# Fitting a nanobody to the helical face of NfuA

How do you cover a patch of leucines, methionines and prolines without stranding the polar groups around it? Burying nonpolar surface is favorable, but a charge or hydroxyl cut off from water needs a new partner. That is the problem posed by this site on the 4Fe-4S-binding domain of NfuA, an Fe-S cluster biogenesis protein from Actinomycetes.

The structures here are predictions, and every effect is called by computation, with nothing measured in a lab.

Target: MTIDQAQLEQLKQTLQADDYRLDVDVQGDSADVAIVAGPDACEECLVPKPLMQSMLAPVLGVQPDSIRLTYPTDKA

Starting nanobody: QVKLEESGGGLVQAGGSLRLSCAASGSTSDILIMGWFRQAPGKEREFVADINLGYDYTYYADSVKGRFTIYRDNYKNTVYLQMNSLKPEDTAVYYCNAVIPSSFTLYWGQGTQVTVSS

A model of the two together, with the target as the first chain:
Amino acid sequence: MTIDQAQLEQLKQTLQADDYRLDVDVQGDSADVAIVAGPDACEECLVPKPLMQSMLAPVLGVQPDSIRLTYPTDKA
Amino acid sequence: QVKLEESGGGLVQAGGSLRLSCAASGSTSDILIMGWFRQAPGKEREFVADINLGYDYTYYADSVKGRFTIYRDNYKNTVYLQMNSLKPEDTAVYYCNAVIPSSFTLYWGQGTQVTVSS
């Protein structure tokens, strides 16, 4: 339920350093999270989704399984 | 740099138990996530479980929930995977991994073979 705002800002800054934007929308006990690659980002360089979910889950106050995570490489 | 050394693999009968260990050395103070992936012959490496060391938060793949437990040593730098009720489909090379959050750097161990016979 409780978002750790300091840690969330730190994660955003870490991603921004590599030209990614982190878009987060927490909805009760779930969250929609998108990582958007800028022009200089390596789209295929992100860690596997389960590891990203594990880093985000306690920061957003949700379970890892409740994070709908979208990567830049998810296009069909 | 971080080095990961897996141990505890081996041959076990179906229904049996095994405990894997992963010891981290080197620049370990910044590690946030430690965990396990596995790779069976002819398949892609798949997530098994991890632990968020900062929050003591665990995450499991659905295929292992209730059978596998990940936990850490109280002195950190070592993570264990207790594998119970093992099945032949758990046969794989198990790779330890570690993630440093400041750069999202991902480190892998060399792997340890787990073979579950029926």

Numbering runs sequentially along each chain, with no antibody scheme. In the starting model, the binder's CDR2 lies along target S54 to D65, its CDR1 meets target S54 and M55, and its CDR3 reaches between the helices bearing target L15 and M55. Binder framework residues F37 and F47 cover target P48, P50 and L51.

Every swap is in the binder. Each design is compared with the baseline, meaning the best design up to that point.

## G54R and Y57F

G54R with Y57F gives a predicted gain, and the pair enters the baseline. Both sit in CDR2. The glycine has no stable contact, whereas arginine reaches target Q7, lying against it and forming a hydrogen bond. F57 gives up the tyrosine's hydrogen bonds to target Q63 and the V62 backbone but still covers target A57, P58 and P64. The ring seems to matter more than the hydroxyl, though neither swap is tested alone.

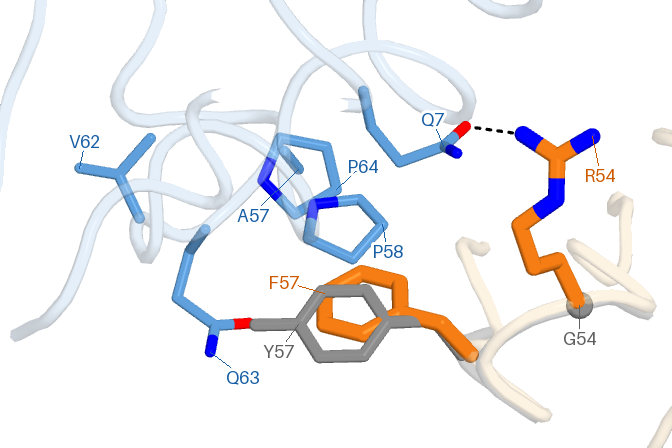
Y57F and G54R near target Q7, P58, Q63 and P64, with old side chains gray, new ones orange and target residues blue. Dashes in these pictures mark polar contacts in a single prediction; the text follows the consensus of the predictions, so the two can differ.

## Y55I, P101L and F104W

Predicted affinity falls with Y55I, P101L and F104W. In CDR2, Y55 hydrogen-bonds to target D4 and covers target P58 and V59; isoleucine keeps only P58. In CDR3, L101 finds no lasting partner, while W104 meets the same residues as the phenylalanine: target L11, T14, L15, M52 and M55. Binder N52 and R54 also lose their hydrogen bonds, so the damage may lie mainly in CDR2.

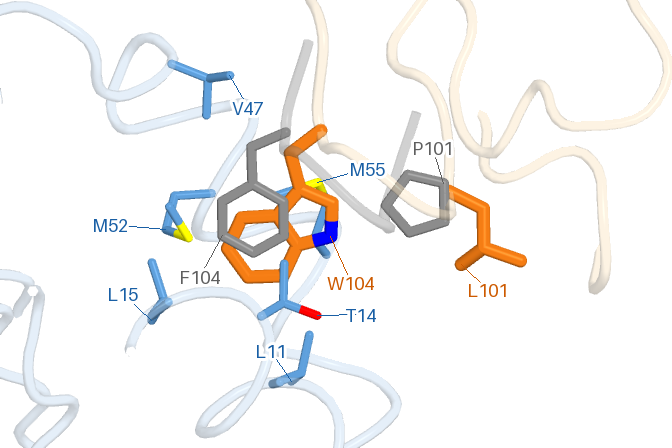
F104W and P101L beside target L11, T14, L15, M52 and M55.

## Y55D, S102N and F104V

Y55D, S102N and F104V bring a large predicted loss. Valine is probably too short for the hydrophobic pocket that F104 fills, and it only brushes target D18 and C45 to V47. D55 hardly reaches target P58 and puts a negative charge where the tyrosine bonded to acidic target D4. CDR3 position 102 grazes target T14 either way.

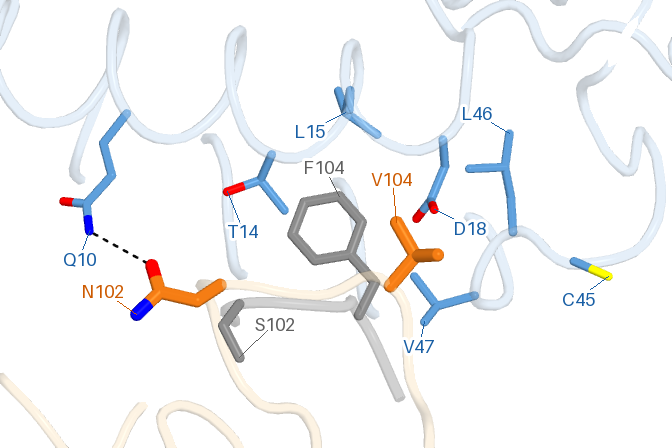
F104V and S102N with target T14, L15, D18 and C45 to V47.

## L32I, Y55R and F104Y

With L32I, Y55R and F104Y, predicted binding is much weaker. In CDR1, I32 loses the leucine's contact with target M55. R55 makes a salt bridge to target D4 and bonds to the P58 backbone, but leaves V59. Y104 shifts onto target L15 and L46, perhaps because its hydroxyl is costly to bury in the original pocket.

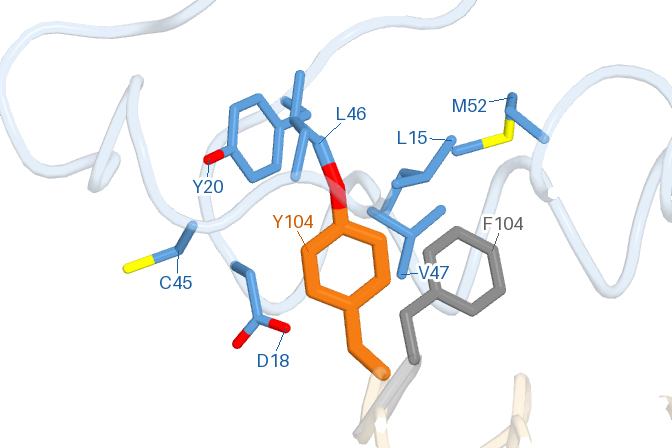
F104Y among target L15, D18, L46 and M52.

## Y59E, V99I and S102P

The combination of Y59E, V99I and S102P is predicted to be strongly deleterious. Y59 in CDR2 spans target P50, P64 and D65, and hydrogen-bonds to that aspartate. Glutamate keeps only P64 and brings a like charge toward D65, a plausible cause. In CDR3, I99 adds target V47 and L51 to the valine's M55 contact without rescuing the design, and P102 remains peripheral.

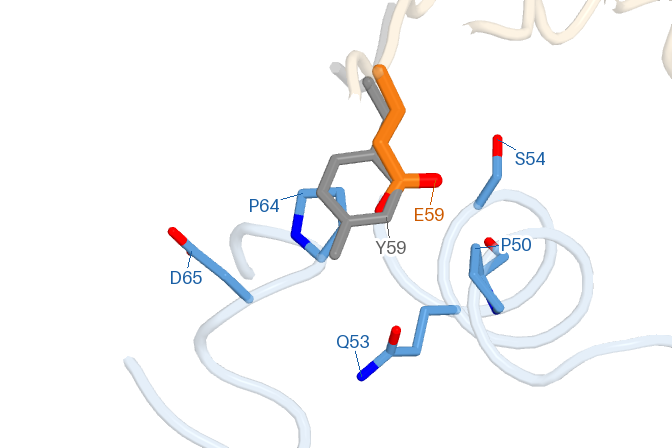
Y59E next to target P50, P64 and D65.

## N52Q and F104K

N52Q plus F104K produces a predicted loss. In CDR2, N52 hydrogen-bonds to the backbone of target S54; the longer glutamine rests on target P58 instead. K104 abandons the pocket for target D18, Y20 and C45, as you might expect of a charged group offered a greasy cavity.

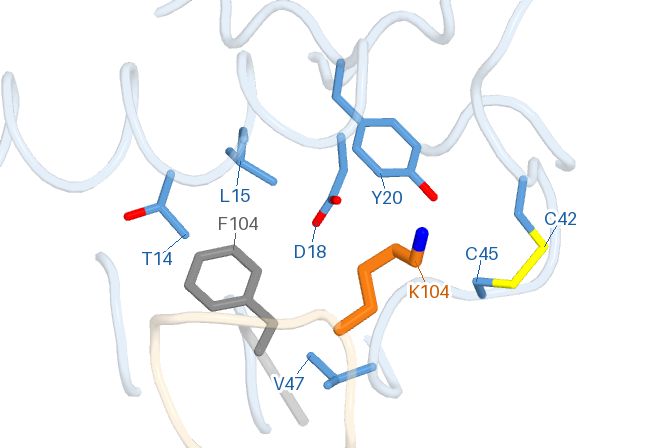
F104K with target L15, D18, Y20 and C45.

## R54A and S102W

Predicted binding is weaker after R54A and S102W. Alanine cannot reach target Q7, so both arginine contacts go. Tryptophan does settle against target T14, but binder F104 loses its own contact there, and binder Y59 loses its bond to target D65. The added bulk may just trade one contact for another.

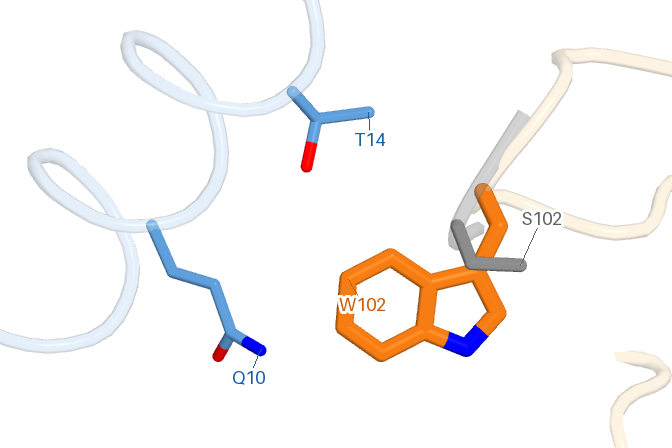
S102W beside target Q10 and T14.

## N52Q and Y55R

Pairing N52Q with Y55R lowers predicted affinity. Q52 again exchanges the backbone bond at target S54 for contact with P58, and R55 again pairs with target D4 while releasing V59. Binder F104 is unchanged this time, so the CDR2 swaps carry a cost of their own, salt bridge notwithstanding.

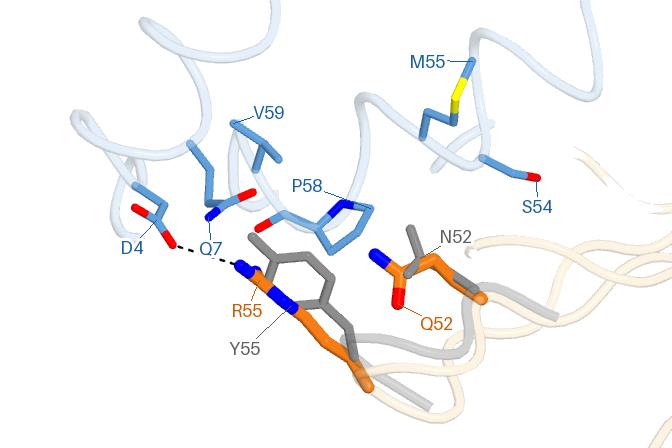
Y55R and N52Q around target D4, S54, P58 and V59.

## I33E, Y55F and S102M

A large predicted loss follows I33E, Y55F and S102M. In CDR1, I33 sits against target S54 and M55. Glutamate retains M55 and bonds to its backbone, but puts a charge on a largely nonpolar surface. F55 has no hydroxyl for target D4 and also loses V59, while M102 merely skims target T14. Either of the first two swaps could be responsible.

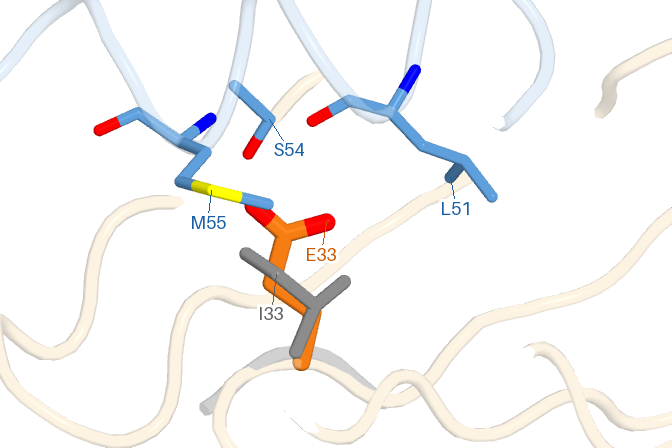
I33E facing target L51, S54 and M55.

## Y55F and V99R

Y55F and V99R are predicted to be severely deleterious. No reliable binding pose emerges, so there are no new contacts to read. From the baseline, I would suspect both the missing hydroxyl for target D4 and the long, charged arginine replacing a valine that sits against target M55.

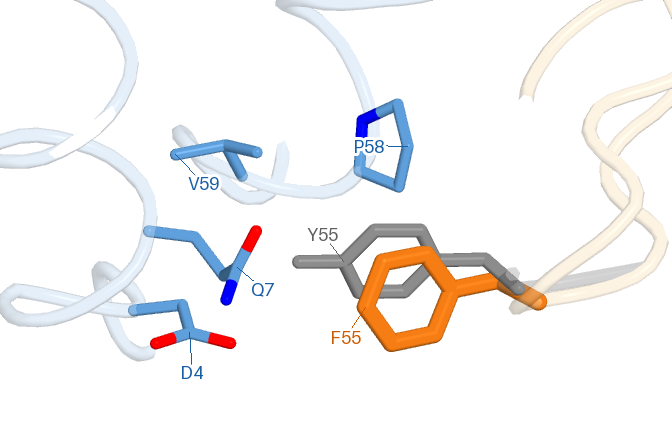
Y55F overlaid on the baseline pose, near target D4, P58 and V59.

## Y55S and S102V

For Y55S with S102V, the result is a predicted loss. Serine has a hydroxyl but lacks the tyrosine's reach, keeping target P58 while losing D4 and V59. V102 has little more than a glancing contact with target T14. Binder F57 also comes off target P64, and binder Y59 moves its hydrogen bond from target D65 to Q53, suggesting that CDR2 resettles.

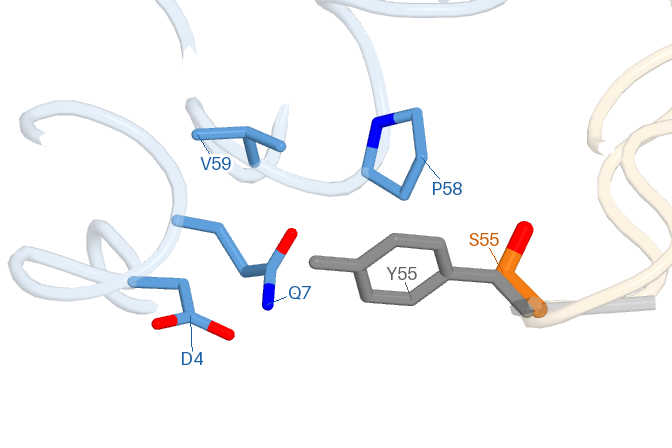
Y55S with target D4, Q7, P58 and V59.

## Y59L and F104H

Y59L and F104H weaken predicted binding. Leucine still covers target P50 and P64 but offers nothing to D65. Histidine keeps target T14 and L15 while losing L11, M52 and M55, so a smaller, more polar ring appears to be a poor substitute in this pocket.

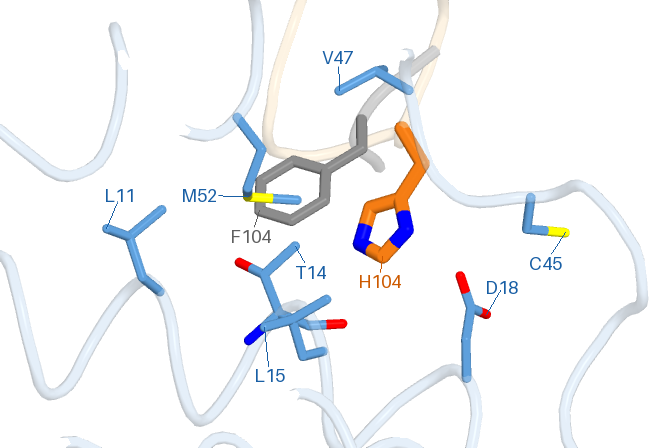
F104H among target L11, T14, L15 and M52.

## D30N, I33L and L106M

D30N, I33L and L106M are predicted to be beneficial, and all three join the baseline. L33 keeps target S54 and M55 and adds L51. In CDR3, M106 holds target P48 and trades L51 for V47, while binder F47 picks up L51. Closer nonpolar packing is a reasonable explanation. D30N removes a charge from CDR1, but neither residue has a stable contact, so its role is unclear.

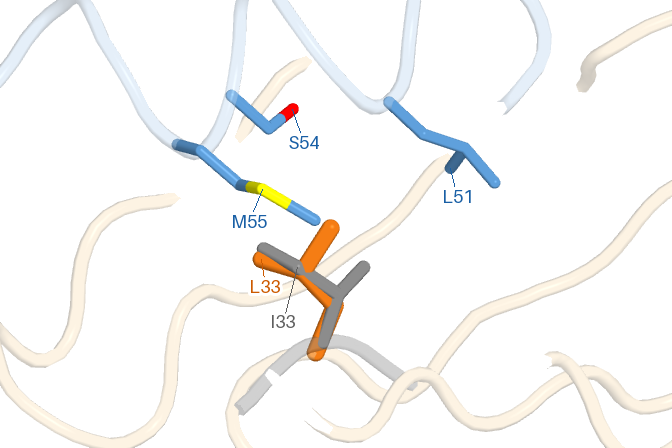
I33L against target L51, S54 and M55.

## I100L and S103R

Predicted affinity rises with I100L and S103R, and both CDR3 swaps are carried forward. The serine only grazes target T14, whereas arginine forms a salt bridge with target D18, beside the pocket holding binder F104. Position 100 makes no lasting contact before or after. The salt bridge is the likelier contributor, and the gain comes despite binder L32 and V99 leaving target M55.

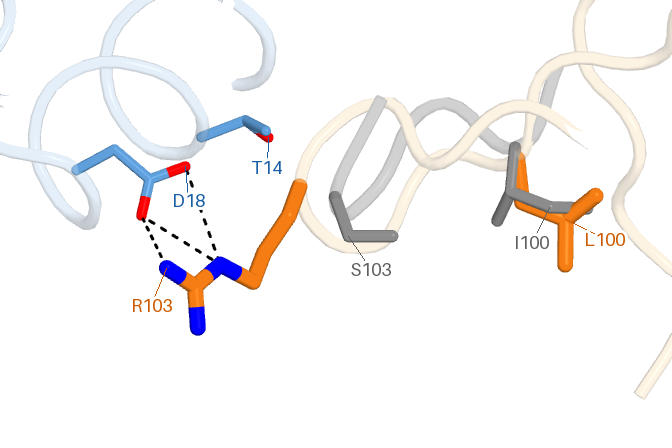
S103R and I100L near target T14 and D18.

## L33T and Y59H

L33T with Y59H is predicted to be neutral, and the baseline stays as it is. Threonine gives up most of the leucine's packing on target L51, S54 and M55. Histidine keeps target P50 and P64, adds Q53, and hydrogen-bonds to target S54, D65 and the P50 backbone. The two effects may cancel, though the pair cannot establish that.

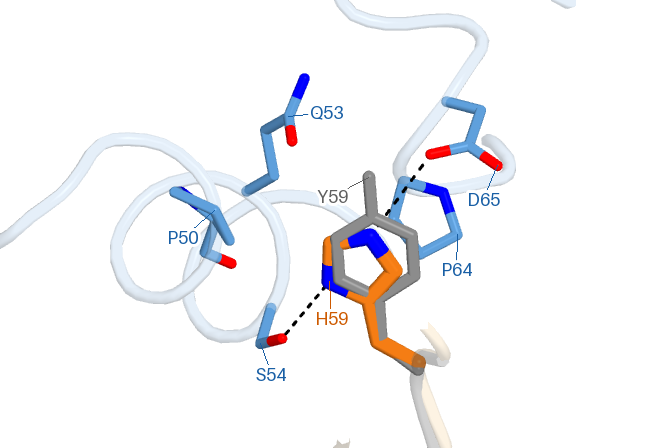
Y59H surrounded by target P50, Q53, S54, P64 and D65.

## D50E and Y55N

Predicted binding is far weaker with D50E and Y55N. The complex has no dependable pose, so any explanation rests on the baseline. There, D50 in CDR2 lies against target L51 and hydrogen-bonds to target S54, a fit that an extra methylene could upset. Asparagine is probably too short to bridge target D4, P58 and V59 as Y55 does.

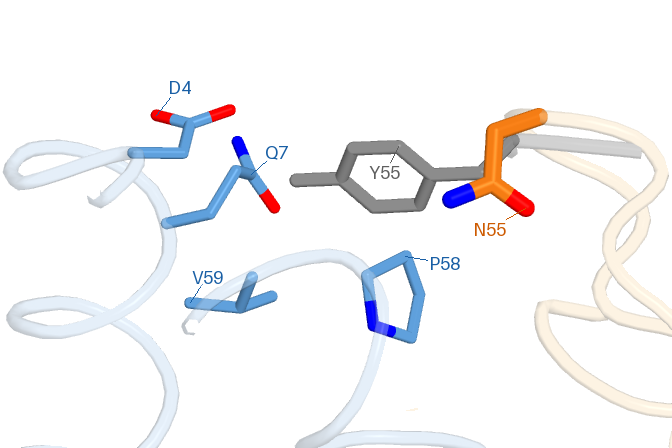
Y55N placed on the baseline pose, with target D4, Q7, P58 and V59.

## The resulting design

The best design overall carries D30N, I33L, G54R, Y57F, I100L, S103R and L106M. Its predicted binding is much stronger than that of the starting nanobody, and its interface is modelled with confidence.

Final nanobody: QVKLEESGGGLVQAGGSLRLSCAASGSTSNILLMGWFRQAPGKEREFVADINLRYDFTYYADSVKGRFTIYRDNYKNTVYLQMNSLKPEDTAVYYCNAVLPSRFTMYWGQGTQVTVSS

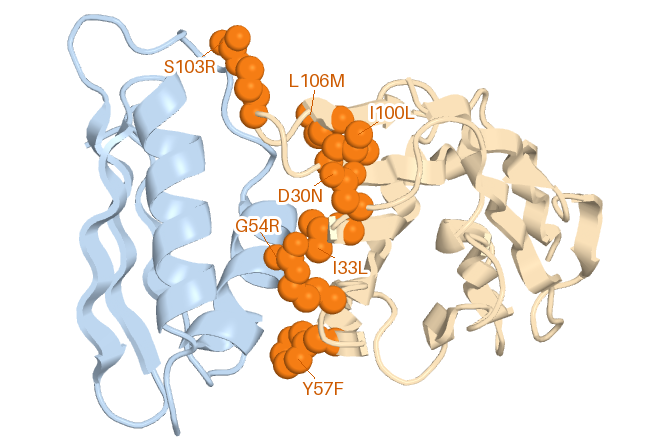
The whole final complex, with the target pale blue, the binder pale orange and side chains that differ from the start as orange spheres.

## What this target wants

The predictions favor two aromatic anchors on the binder. F104 fills the pocket of target L11, L15, M52 and M55, while Y55 covers target P58 and V59 and bonds to D4. Every design replacing either one shows a predicted loss, although other swaps always come along.

Around them, the models favor nonpolar packing: binder L33, F37, F47 and M106 over target V47 to M55, and binder F57 on target A57, P58 and P64. Binder position 59 suits a ring that can hydrogen-bond to target D65, meaning tyrosine or possibly histidine. Short polar side chains at binder 50 and 52 fit target S54. At the rim, binder R54 and R103 reach target Q7 and D18, and binder K65 pairs with target D65.

The predictions argue against charges on the nonpolar center, new acids near target D4 or D65, and lengthening binder D50 or N52. Nothing tried at binder position 102 appears in an improved design.